Nanobody substitutions against a JAB1/MPN/MOV34 metalloenzyme domain-containing protein

The target, a JAB1/MPN/MOV34 metalloenzyme domain-containing protein from Gemmatimonadota: MIIDEEVLSGISRQLEAAYPEEACGGLLGRMVDESDVAVVEAVPLDNEREDERRRRYLIGPDAVLALERRAEKAELQVIGFYHSHPDAHALPSKSDREHAWPWYIYLIVQVQFGSATNTRAWRLTEDQEHFAPVAVDARESM

The starting nanobody, numbered sequentially along its chain: QVQLVETGGGLVQPGGSLRLSCTASGFTIAEYLLTWYRQAPGKQRELVAVISLSGSQRNYTDSVRGRFTISRDNTKNMVYLQMNSLKPEDTAVYYCNVHGSDSWGQGTQVTVSS

Computed backbone of the complex, before any changes:
């Protein structure tokens, strides 16, 4: 996953500002090849809908549809989602695995005592039983 | 009762085409990402194709990219898989599913043989 440092910093600031609550958003970008992506834009999303209570992945269907429309207008794709783990490891939970969609990248940011301290990206394996780590290539923007 | 029923499988020669259909009942597909899987004898079930909620994004496993097309009709509560340029290695039982569900239909058999 290729991401400009400026975009990643914007994600971190949003997630820090929501601490100690979880926050989330969508990742818009392009496919670089069959297994790698470039993030162009991060879109903050409303987390209080608590998709876990409805047995859906982290973000409700209306929010996902709106994100898809935004991506289409910008000639981008929804390539994944991000959320924070306040005072917890940047590892996917059991619920994260059960509600994850294939091919999307899930960026998890540990926010320890209000500061983003660890950022990790994950994608379901093809058998969908596990998350595999995805390298985060943070690049200096121009 | 939540149910997914696959149809459209059959016997076809290499290079041929088939269109699979999946009818959902007991729920609306409009709120879900939809998938096609396949399982060949003695192998694990593998993901073939996925389509986003609006249908604007579609992804495929490498072995079918450019040959298969997933589509959805939310008004008819149906999802489809158009399979072109079929190869013997495409022989499998094909299943549609709402991603994240452990509830599977009976599937539809696709056999590619001369």

All structures and binding effects described here were computed, not measured.

Trial 1. The binder received L33→T in CDR1 and S54→T in CDR2. L33 had rested against target W101, P102 and Y104, while S54 hydrogen-bonded to target E68. The pair came out far behind the starting design in the prediction, with no reliable binding mode. Threonine may have covered the aromatic patch poorly, but neither substitution was tested alone.

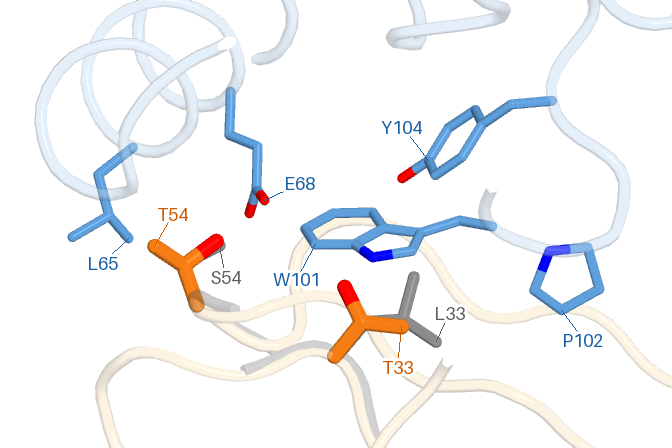
L33→T and S54→T overlaid on the earlier pose near target E68, W101, P102 and Y104, with old side chains gray, new ones orange and target residues blue. Dashes in these pictures mark polar contacts in a single prediction; the description keeps to bonds found in a majority of the models.

Trial 2. S52→R replaced a CDR2 serine that hydrogen-bonded to target E68. The predicted effect was strongly negative, and the nanobody could not be placed with confidence. Although arginine complements glutamate in charge, it was probably too long for this spot.

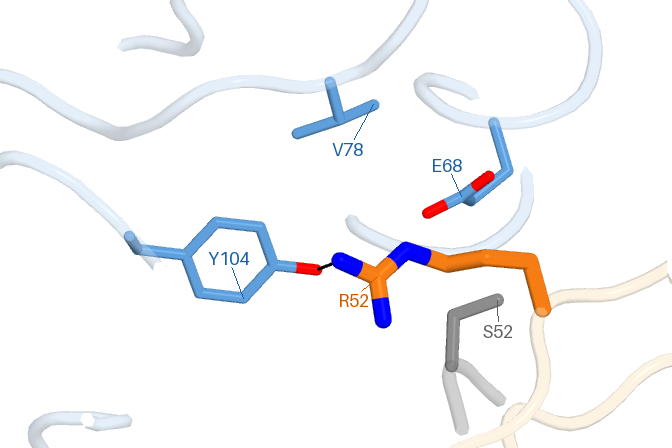
S52→R with target E68, V78 and Y104.

Trial 3. S56→K and Q57→I changed adjacent CDR2 residues. S56 had hydrogen-bonded to target E68, and Q57 had lain against target Q77 and V78, bonding to the V78 backbone. This variant fell far behind in the prediction and lacked a dependable pose. Isoleucine's side chain cannot hydrogen-bond, which may have contributed.

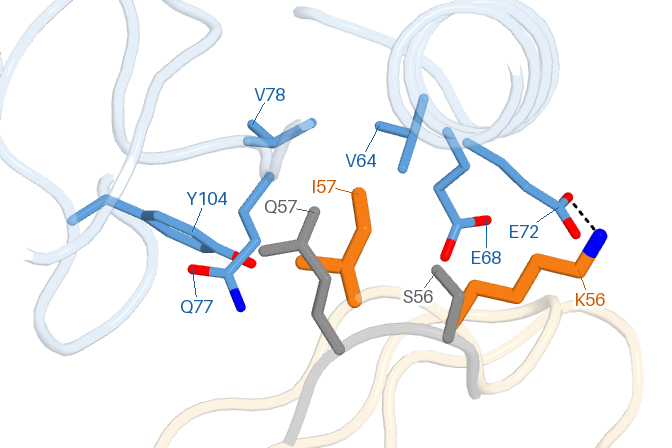
S56→K and Q57→I with target E68, E72, Q77 and V78.

Trial 4. S52→N and S56→N exchanged two binder serines, both hydrogen-bonded to target E68. The predicted effect was roughly neutral, and the starting design remained the current lead. N52 touched E68 without the hydrogen bond, and N56 only grazed target E68 and E72. Those two bonds therefore seemed dispensable, at least with modest polar replacements.

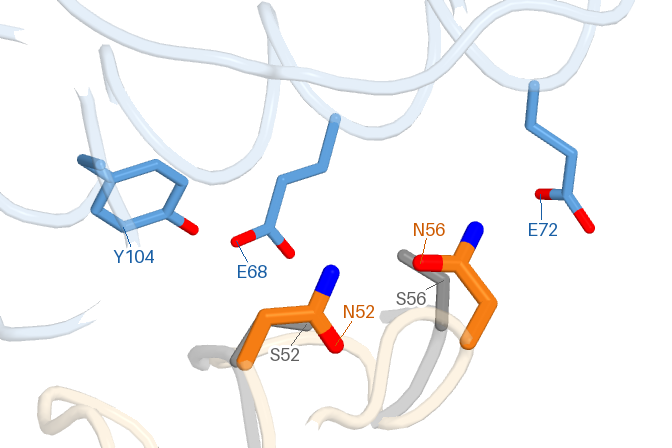
S52→N and S56→N with target E68, E72 and Y104.

Trial 5. N59→T altered the CDR2 residue lying against target W103. It came out far behind in the prediction, and no convincing complex emerged. Threonine branches close to the backbone and may have lacked the reach or shape to meet the tryptophan ring.

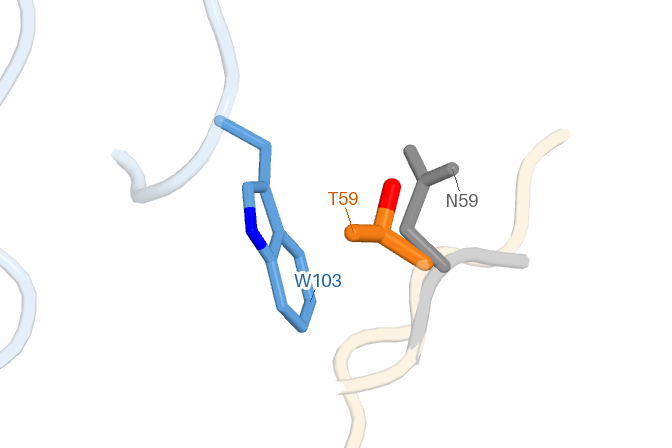
N59→T overlaid on the earlier pose beside target W103.

Trial 6. E31→Y in CDR1 was paired with S54→T. E31 had touched target P61, and S54 had bonded to target E68 through both backbone and side chain. The predicted effect was negative. Y31 reached target P61 and L65, while T54 kept the E68 bonds and added one to target E72. However, binder L33 lost target Y104, binder L53 lost P61, and binder D62 came near the like-charged target E126. The new contacts may not have repaid that disturbance.

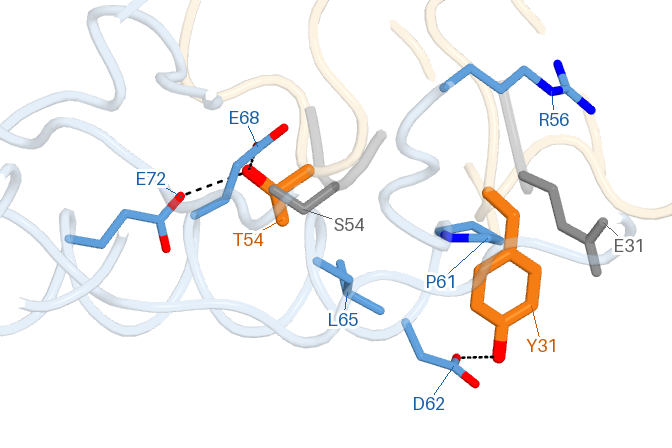
E31→Y and S54→T with target P61, L65, E68 and E72.

Trial 7. L33→K came with V50→P in CDR2. L33 had covered target W101, P102 and Y104, and V50 had touched target W103. The prediction put this pair far behind, without a trustworthy pose. A charge in a hydrophobic patch or a proline disrupting the binder's strand could each explain that.

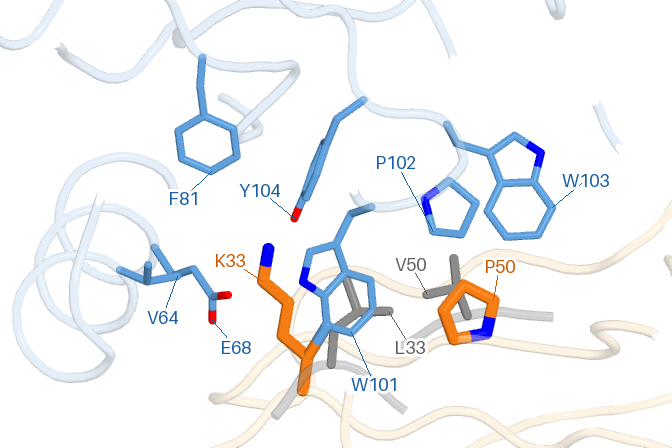
L33→K and V50→P with target W101, P102, W103 and Y104.

Trial 8. H99→K changed a CDR3 histidine that contacted target W101 and P102 and hydrogen-bonded to the backbone of target A100. The predicted effect was positive, and this variant became the current lead. K99 lay against target A100, W101 and Q128, without the hydrogen bond. A flexible chain may have suited this edge better than a ring, though the contacts did not clearly explain the gain.

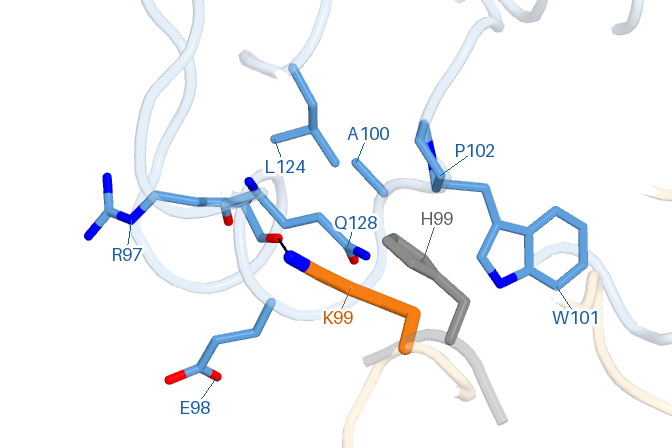
H99→K with target A100, W101, P102 and Q128.

Trial 9. T35→D in CDR1 accompanied S54→Y. T35 had only brushed target P102, whereas S54 bonded to target E68. Against the current lead, the predicted effect was strongly negative, and the placement was uncertain. Aspartate may have been too buried for a charge, or tyrosine too bulky beside E68.

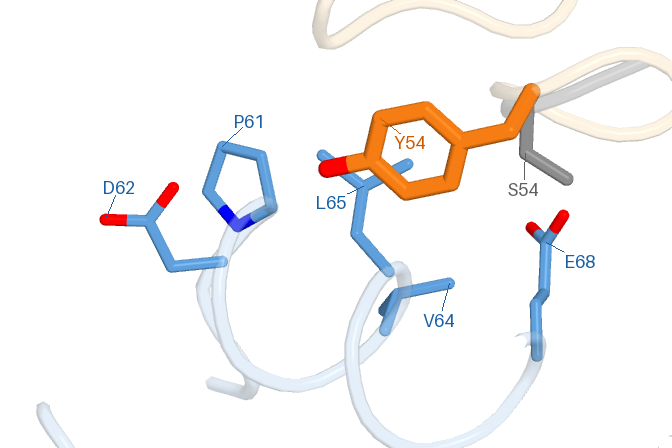
S54→Y overlaid on the earlier pose near target V64, L65 and E68.

Trial 10. Q57→T shortened the binder glutamine that met target Q77 and V78 and bonded to the V78 backbone. It came out behind in the prediction. T57 touched target W103 instead, and binder R65 gained contact with target E34. Glutamine's long polar side chain probably mattered for reaching the target strand, which also fit trial 3.

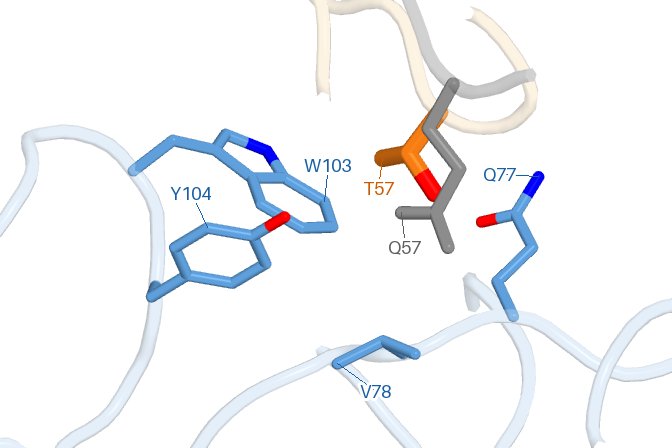
Q57→T with target Q77, V78 and W103.

Trial 11. L33→M and L53→P replaced two binder leucines. L33 had sat against target W101, P102 and Y104. L53, in CDR2, had contacted target P61, V64, L65 and W101, with its backbone bonded to target E68. The variant landed far behind in the prediction, with no credible pose. Proline lacks both leucine's reach and a backbone NH, making it the likelier cause, although methionine could have contributed.

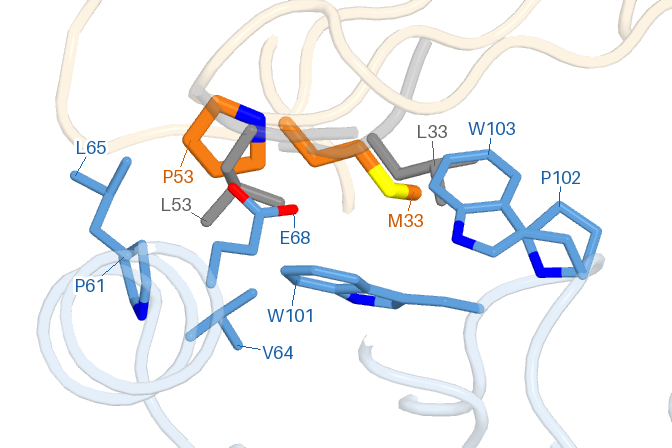
L33→M and L53→P with target P61, V64, L65, E68 and W101.

Trial 12. S52→K put lysine in place of the binder serine bonded to target E68. The predicted effect was large and negative, and the binding mode was unresolved. Since arginine had behaved similarly and asparagine had been tolerated, the position appeared to need a compact residue.

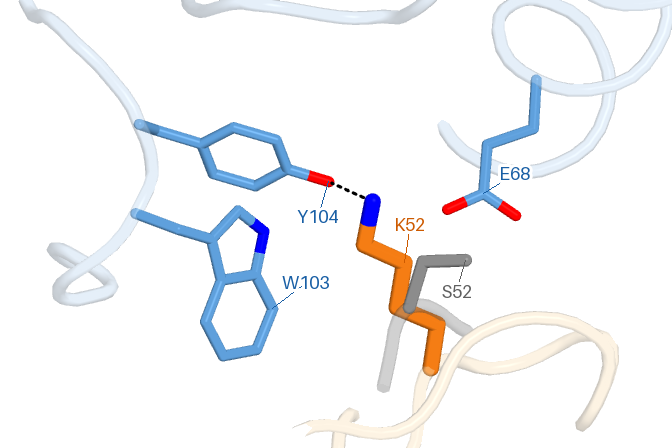
S52→K with target E68, W103 and Y104.

Trial 13. S56→K was combined with N59→M. In the current lead, S56 bonded to target E68 and touched target E72, while N59 lay against target W103. The pair came out ahead in the prediction, and both substitutions joined K99 in the current lead. K56 formed a salt bridge with E72, and M59 kept the W103 contact, plausibly because a flexible nonpolar chain suits an aromatic ring. Neither could be credited alone, but the result suggested that Q57→I had been the main problem in trial 3.

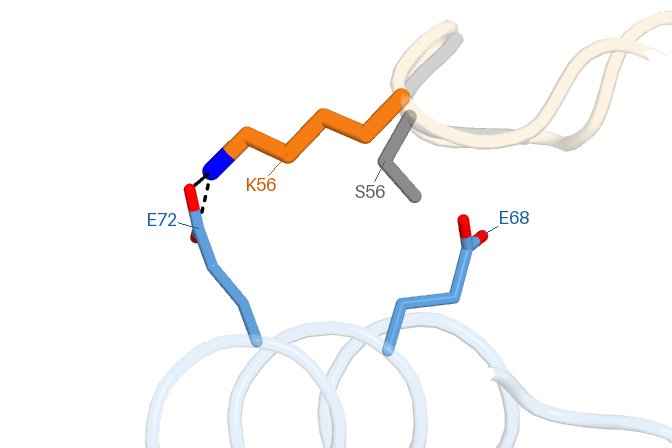
S56→K with target E68 and E72.

Trial 14. L53→F was made together with K99→I. L53 had contacted target P61, V64, L65, E68 and W101, while K99 by now only skimmed target E98, W101 and Q128. The predicted effect was strongly negative, and no pose could be trusted. Phenylalanine may have crowded a site that fitted leucine, but the isoleucine could also have been responsible.

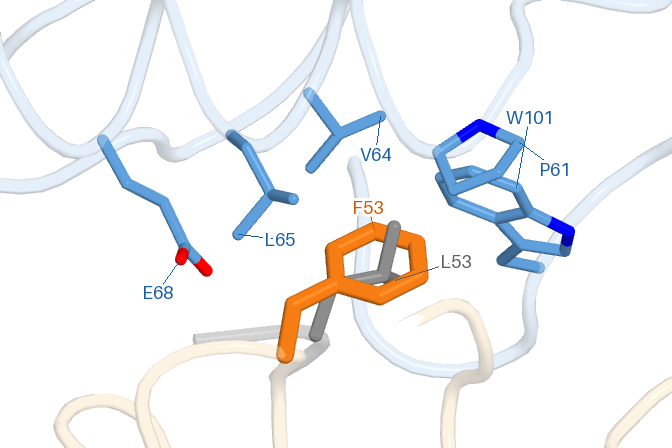
L53→F with target P61, V64, L65, E68 and W101.

Trial 15. L33→F was paired with K99→A. L33 had lain against target W101, P102 and Y104, and K99 had made only glancing contacts. This variant came out far behind in the prediction, and the nanobody shifted. F33 touched target V64, W101 and Y104, and A99 touched W101. Binder L47 and V50 gained contact with target W103, but binder Y37 and L47 lost target E126, and binder L53 lost W101. The larger ring may have displaced the binder, though losing the lysine could have mattered too.

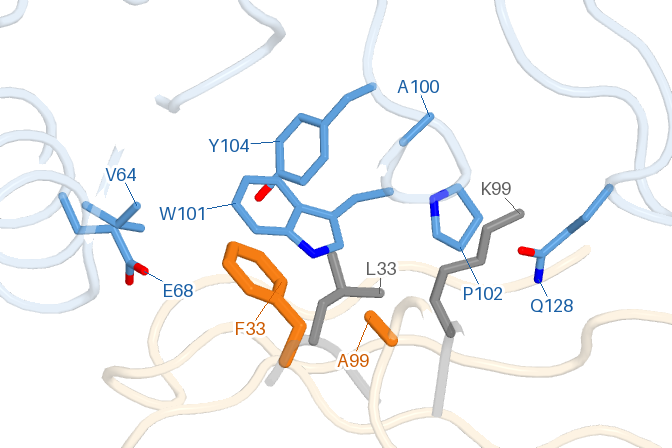
L33→F and K99→A with target V64, W101, P102 and Y104.

The best design overall was that of trial 13, carrying S56→K, N59→M and H99→K. It came out far ahead of the start in the prediction, with a moderately confident interface.

Its sequence: QVQLVETGGGLVQPGGSLRLSCTASGFTIAEYLLTWYRQAPGKQRELVAVISLSGKQRMYTDSVRGRFTISRDNTKNMVYLQMNSLKPEDTAVYYCNVKGSDSWGQGTQVTVSS

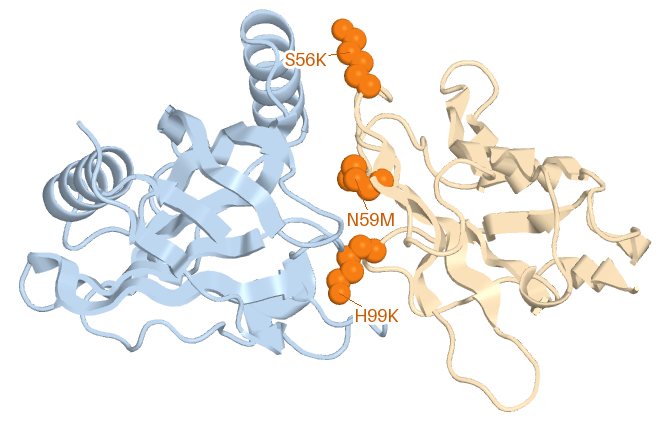
The final complex, with the target pale blue, the binder pale orange and the side chains that differ from the start as orange spheres.

For this target, the predictions favored medium-sized hydrophobic residues at the core: binder L33 against target W101, P102 and Y104, and binder L53 against target P61, V64, L65 and W101. Every variant replacing either leucine fell far behind, although each carried a second substitution.

On the target's acidic helix, they favored compact polar residues at binder positions 52 and 54 beside E68, with lysine at 56, where it could reach E72. Binder Q57 supplied a hydrogen bond to the target V78 backbone, M59 met target W103, and framework Y37 bonded to target E126 and Q128. Lysine was preferred to histidine at binder position 99, despite its faint final contacts.

The clearest things to avoid in the binder, by these predictions, were long basic side chains at 52 and threonine at 57 or 59. Prolines at 50 or 53, charges at 33 or 35, and aromatic rings at 33, 53 or 54 were also disfavored, though only as members of pairs.